The starting design is a 92-residue minibinder that lays its first helix and fourth strand against a DUF3850 domain-containing protein from Hyphomicrobiales. All structures and binding outcomes here are computed, not measured in a laboratory.

Target sequence: MQTHKLKTIDRYWDAVANGTKTFEVRLNDRAFQTGDILELVKINDKGFYVSDPKGSSFSTCIIRKRITYLLQGGQFGIEPRYCVLGLGEVEENTNGN

Starting design: SSFLRELIPDLVPAVQLEGDYSEDELEEILEEAAKALEEGRTQSSENSVSAELDEKGRLKKLSFEIKGDRIEIDFIYEKSGRLEYEVTRIPQ

Predicted starting complex, target first:
């Protein structure tokens, strides 16, 4: 089980954070496997890291998700070097209570 | 409660995307930098920590050495309150 850090453009990062985007499409340049953890790190279109204000501080710009499904490219019109990663919750994160 | 200390959890993975550095070593260096700034210092010799503040006293640049690399972090404060920062790795 591995953790992969990935730069994620803020509009896609926000969609993952609010739950409307439940997948990632990525070049399969590392051995992604079901059960691995993704750490999505928010960046802007210029590639700068960002942190958004929340009260007198900042909200975190790191999301952790578990890969629940891997669709390898080379099928369904998806280029062979890419994959689609289905995302689910990291079990220890959501129940810190 | 310093600005830099609150950012350490975000900065560590951002720096780790630019180079292969241990979380513990990065946290130690960043905590030392935060302590220096809280004490009114902009330099620390142990890891060649250097900080530059803007005219409002906000952190504008932070740099340090780690594993023979120079890491520079440049901060940009947007009017919206969003913080942007660029991490540059300079091998030495």
């Amino acid at each position: 089980m591995q953790t992969h850090k990935l730069k994620t453009i803020d509009r896609y990062w926000d969609a993952v954070a609010n739950g409307t985007k439940t997948f990632e499409v990525r070049l399969n340049d590392r051995a992604f496997q079901t059960g691995d953890i993704l750490e999505l790190v928010k960046i802007n279109d210029k590639g700068f890291y960002v942190s958004d204000p929340k009260g007198s501080s900042f909200s975190t710009c790191i999301i952790r998700k578990r890969i629940t499904y891997l669709l390898q490219g080379g099928q369904f019109g998806i280029e062979p070097r890419y994959c689609v990663l289905g995302l689910g919750e990291v079990e220890e994160n959501t129940n810190g209570n | 409660s310093s600005f830099l200390r609150e950012l350490i959890p975000d900065l560590v993975p951002a720096v780790q995307l630019e180079g292969d550095y241990s979380e513990d070593e990065l946290e130690e260096i960043l905590e030392e930098a935060a302590k220096a700034l809280e004490e009114g210092r902009t330099q620390s010799s142990e890891n060649s920590v250097s900080a530059e503040l803007d005219e409002k006293g906000r952190l504008k640049k932070l740099s340090f050495e780690i594993k023979g690399d120079r890491i520079e972090i440049d901060f940009i404060y947007e009017k919206s309150g969003r913080l942007e920062y660029e991490v540059t790795r300079i091998p030495q």

On binder strand 4, L83 and Y85 pair backbone to backbone with target S51 and Y49, while R82 forms salt bridges with target D10 and D52. On binder helix 1, F3 and L7 rest against target F58, L17 lies across target K5, K7, V41 and Y49, and E18 pairs with target K7. Each step makes swaps in the parent, the best design so far.

## Step 1: Positions 83 and 85

What do L83->Y and Y85->L do on binder strand 4?

Result: The variant ranks far lower than the parent. Backbone pairing survives, but Y83 lacks leucine's contact with target F58, and helix 1 loses hydrogen bonds to target S51, S57 and T60. The larger ring may crowd this region, though either swap could be responsible.

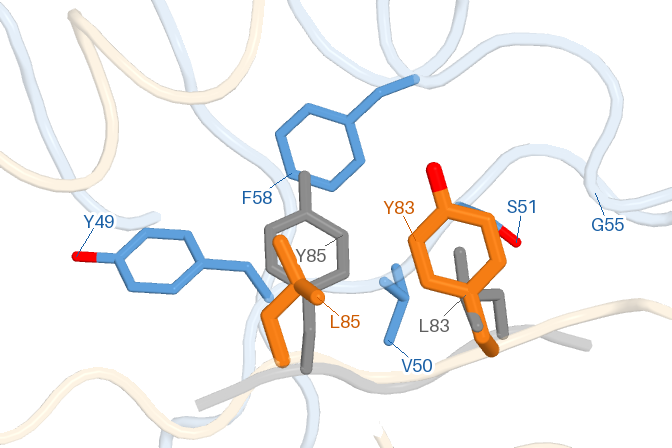
L83->Y and Y85->L near target Y49, S51 and F58, with old side chains gray, new ones orange and target residues blue. These views use one predicted model apiece and draw its polar contacts as dashes; a bond that most other predictions lack is treated as absent in the text.

## Step 2: Positions 6 and 85

How does E6->R on helix 1 fare with Y85->G on strand 4?

Result: By the model, binding is far less likely. Binder E6 hydrogen-bonds to target S57 in the parent, and Y85 lies against target Y49. The variant cannot be placed reliably, but glycine plausibly removes packing and loosens the strand.

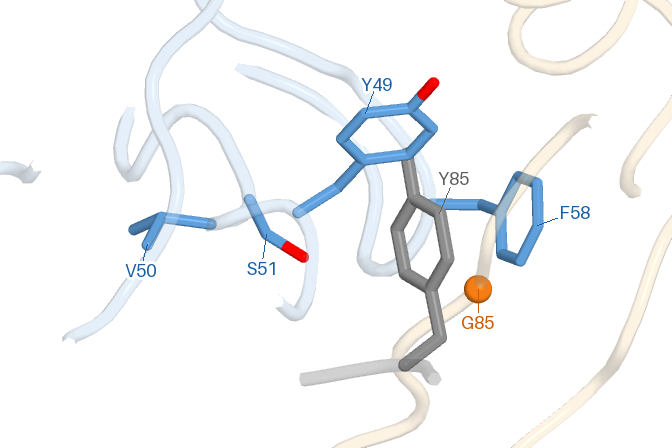
Y85->G beside target Y49, V50 and S51.

## Step 3: Positions 7, 18 and 83

What follows from the helix swaps L7->Q and E18->R, plus L83->F on the strand?

Result: This design ranks far lower, and its placement is uncertain. Both original leucines touch target F58, which polar glutamine may suit poorly. Arginine also puts a positive charge where glutamate pairs with target K7, possibly causing repulsion.

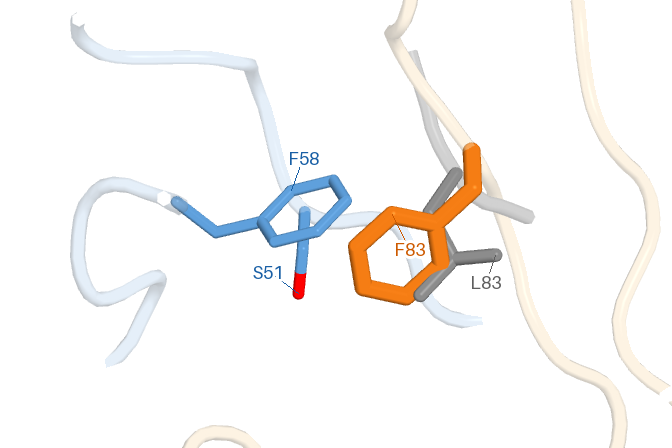
L83->F, overlaid on the parent's pose, near target S51 and F58.

## Step 4: Positions 6 and 86

Do E6->M on the helix and E86->Q on the strand change the ranking?

Result: It stays about level, so the parent remains. Methionine trades the hydrogen bond to target S57 for packing, and glutamine still leans on target F48. Neither negative charge seems essential.

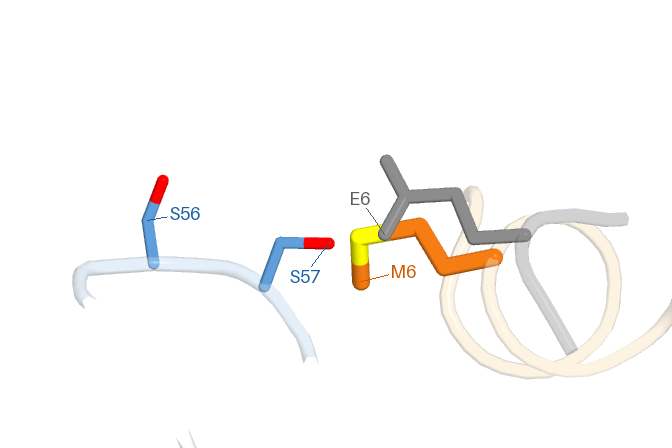
E6->M beside target S56 and S57.

## Step 5: Positions 6 and 48

What happens with E6->Q on the helix and S48->G in a binder loop?

Result: The model finds binding about as likely, and neither swap is kept. Glutamine preserves the hydrogen bond to target S57 without a charge. Binder position 48 has no lasting target contact either way.

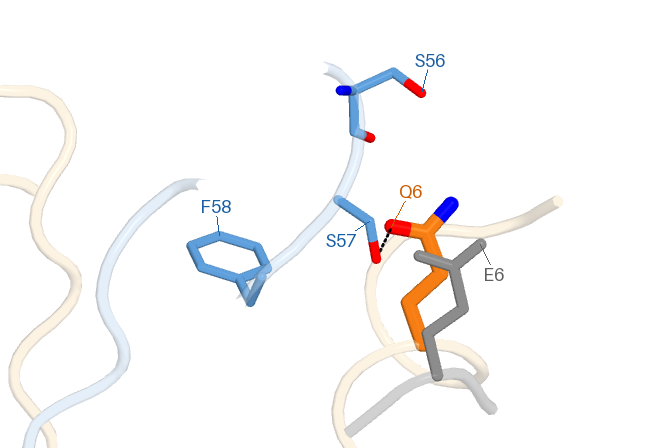
E6->Q near target S56, S57 and F58.

## Step 6: Positions 3, 82 and 84

Where do F3->L on the helix and R82->Y and E84->R on the strand leave the design?

Result: It ranks far lower, with no dependable bound structure. The swaps remove a ring touching target F58, the charge pairing with target D10 and D52, and a hydrogen-bond partner of target N44. Their effects cannot be separated.

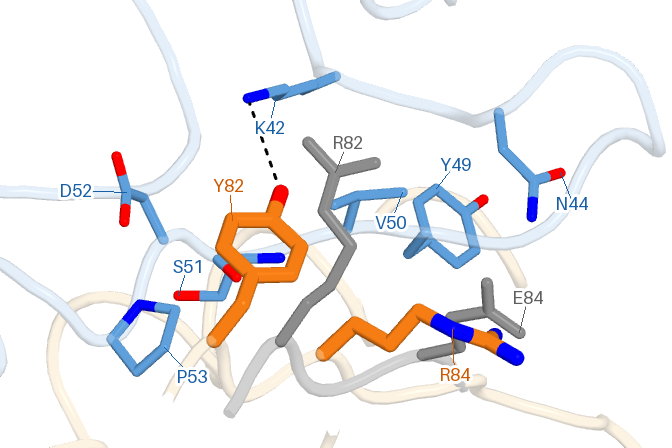
R82->Y and E84->R near target K42, N44, V50 and D52.

## Step 7: Positions 6, 65 and 87

What comes of E6->N on the helix, E65->D on strand 2 and V87->I on strand 4?

Result: The variant ranks higher and becomes the parent. N6 rests against target S57 instead of hydrogen-bonding to it, I87 keeps valine's contact with target Y49, and position 65 still has no stable contact. Binder Y85 gains packing with target V50 and a hydrogen bond to target S51. A snugger strand may explain the gain, but no swap is isolated.

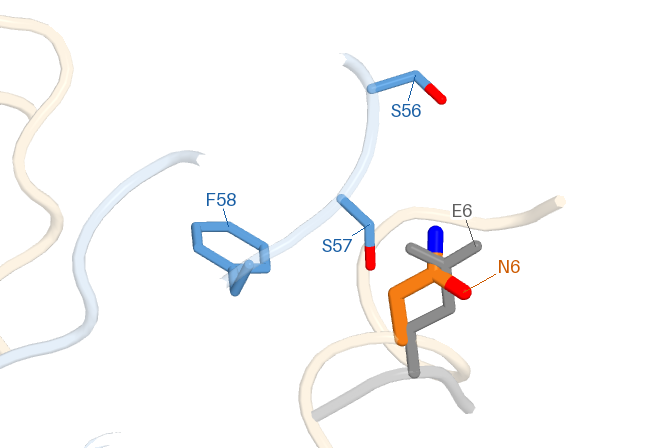
E6->N beside target S56, S57 and F58.

## Step 8: Positions 10, 13 and 82

How does the binder respond to D10->E and P13->S on its helix, with R82->N on its strand?

Result: It is far less likely to bind, by the model. E10 keeps a hydrogen bond to target S51 but loses the one to target C61's backbone. S13 bonds to target E39, replacing proline's packing against target K5 and I62. Short, neutral N82 forfeits the salt bridges, and binder F3 and L7 leave target F58. Any of these losses could contribute.

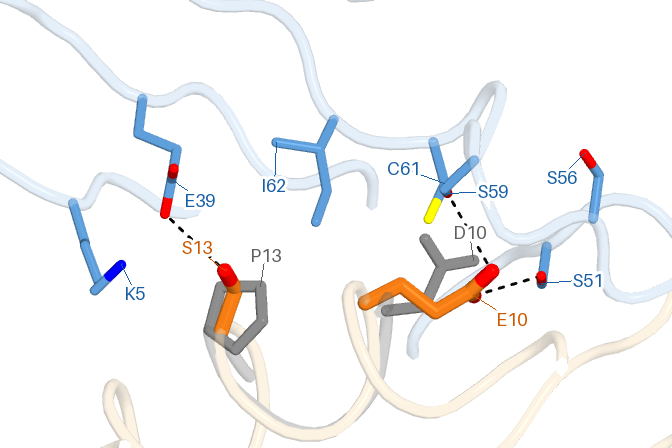
D10->E and P13->S among target K5, E39, S51, C61 and I62.

## Step 9: Positions 6 and 18

What is the effect of N6->S and E18->I, both on helix 1?

Result: The design ranks lower. S6 only grazes target S57. Nonpolar I18 cannot keep glutamate's salt bridge to target K7 or hydrogen bond to target Y49, a plausible cost. Binder Y85 also loses its recently gained contacts.

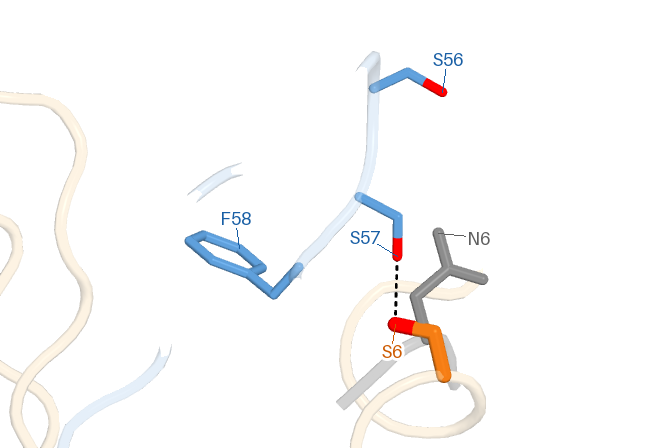
N6->S near target S56, S57 and F58.

## Step 10: Positions 10 and 48

How does D10->N on the binder's helix fare alongside the loop swap S48->G?

Result: Binding is more likely, by the model, and both swaps enter the parent. N10 retains hydrogen bonds to target S51 and C61, adds one to target S59's backbone, and nestles against target T60 and C61. Unlike aspartate, its amide can donate a hydrogen bond to a backbone carbonyl. G48 makes no persistent contact, so N10 is the likelier cause, though it is never tested alone.

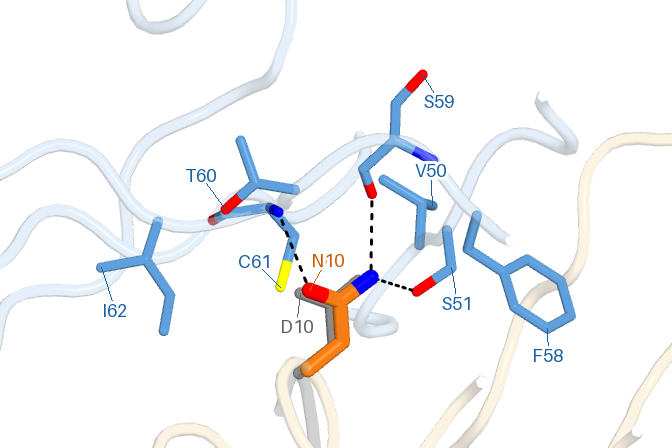
D10->N among target S51, S59, T60 and C61.

## Step 11: Positions 6 and 82

What do N6->T on the helix and R82->Y on the strand bring?

Result: The ranking is far lower. T6 touches target S57 but lacks the parent's contacts with target S56 and F58. Y82 lies against target V50 and D52 without forming salt bridges, suggesting that packing cannot replace charge here.

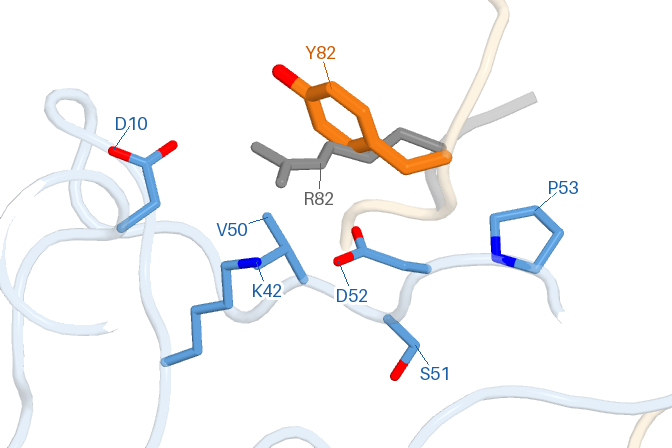
R82->Y near target D10, V50 and D52.

## Step 12: Positions 7, 84 and 86

How do L7->F on the helix and E84->V and E86->D on the strand compare with the parent?

Result: They rank about even with it and are not kept. F7 retains target F58 and adds target S51, while V84 and D86 still touch target F48. Valine gives up polar links to target N44 and K46, and binder N6 loses its contacts. New packing, including binder Y77 against target F58, may compensate.

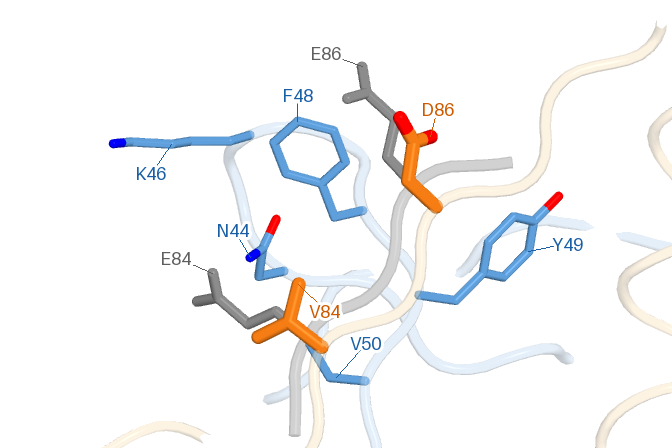
E84->V and E86->D beside target N44, K46 and F48.

## Step 13: Positions 13 and 83

What happens when P13->I on the helix joins L83->Y on the strand?

Result: The model rates binding far less likely. I13 reaches target K5 and F58 as well as I62, but Y83 loses leucine's backbone pairing with target S51 and its contact with target F58. As in step 1, tyrosine may be too bulky here.

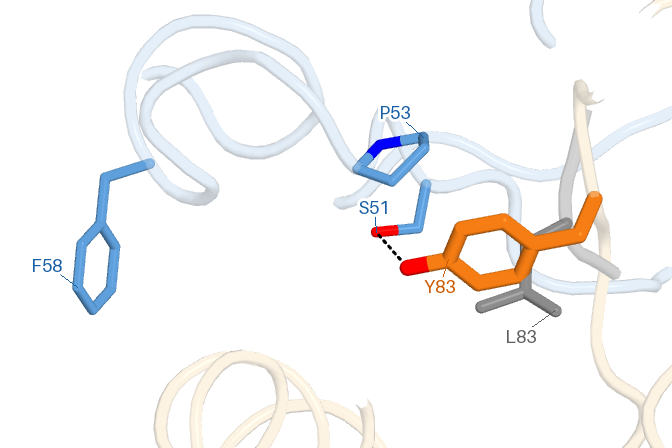
L83->Y near target S51, P53 and F58.

## Step 14: Positions 17, 82 and 84

Where does L17->K on the helix rank when combined with R82->F and E84->S on the strand?

Result: Far lower, and no trustworthy placement emerges. Lysine replaces a well-packed leucine beside target K5 and K7, where like charges may repel. The strand also loses the charges that pair with target D10, D52 and K46.

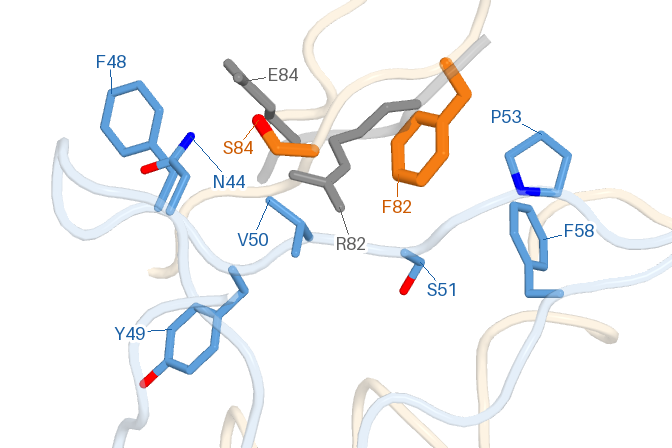
R82->F and E84->S, overlaid on the parent's pose, near target N44, F48 and V50.

## Step 15: Positions 6 and 82

What results from N6->H on the helix and R82->M on the strand?

Result: This variant ranks far lower. Histidine preserves asparagine's contacts with target S56, S57 and F58. Methionine lies along target V50, S51 and D52 but is uncharged, so the missing salt bridges are the likeliest explanation.

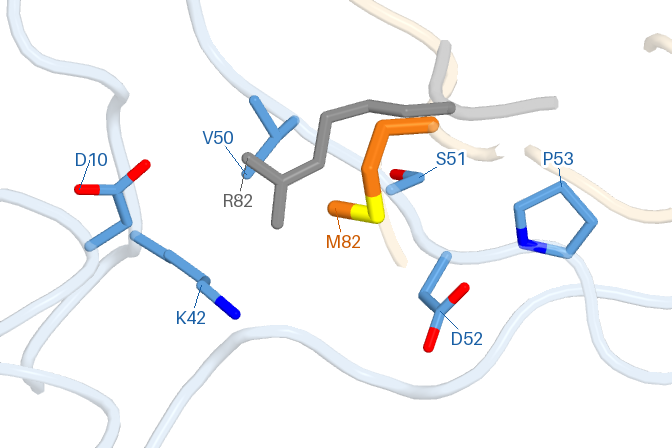
R82->M near target D10, V50, S51 and D52.

## Step 16: Positions 18 and 84

How do E18->W on the helix and E84->R on the strand fare?

Result: The design is far less likely to bind, by the model, and its new contacts are uncertain. The parent's glutamates pair with target K7 and K46. Tryptophan cannot form the first pair, and arginine may be repelled at the second.

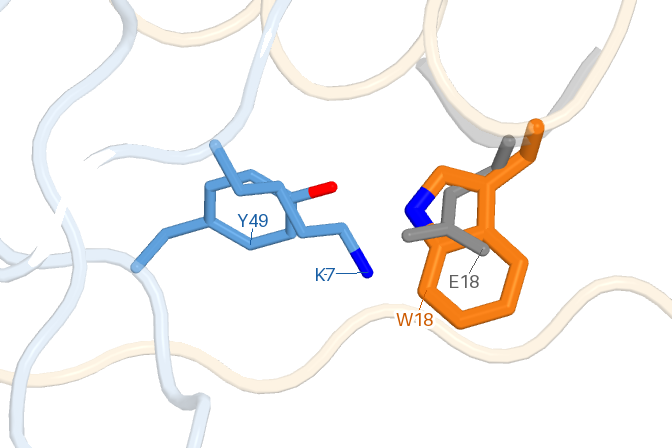
E18->W, overlaid on the parent's pose, beside target K7 and Y49.

## What this target wants

The best design comes from step 10 and ranks far higher than the start, with a confidently predicted interface. It carries E6->N, D10->N, S48->G, E65->D and V87->I.

Final design: SSFLRNLIPNLVPAVQLEGDYSEDELEEILEEAAKALEEGRTQSSENGVSAELDEKGRLKKLSFDIKGDRIEIDFIYEKSGRLEYEITRIPQ

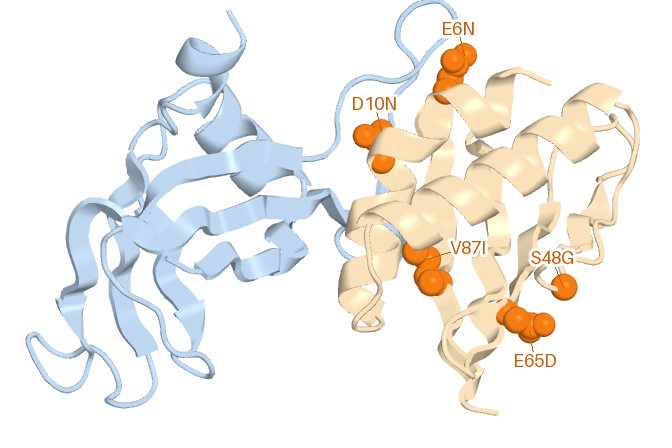
The final complex, with the target pale blue, the binder pale orange and side chains that differ from the start as orange spheres.

Because swaps come in groups, individual preferences are inferences. On binder strand 4, the predictions favor backbone pairing with target Y49 and S51, supported by leucine at 83, tyrosine at 85 and a branched hydrophobic residue at 87. The most repeated signal is for arginine at 82, facing target D10 and D52: every variant replacing it ranks far lower.

On binder helix 1, they favor hydrophobic residues at 3 and 7 against target F58, asparagine at 10 for the target's loop backbone, leucine at 17, and glutamate at 18 opposite target K7. Binder positions 6 and 86 appear more tolerant. The predictions argue against neutral residues at 82, aromatic rings at 83, smaller residues at 85, and positive charges at 17, 18 or 84, near the target's lysines.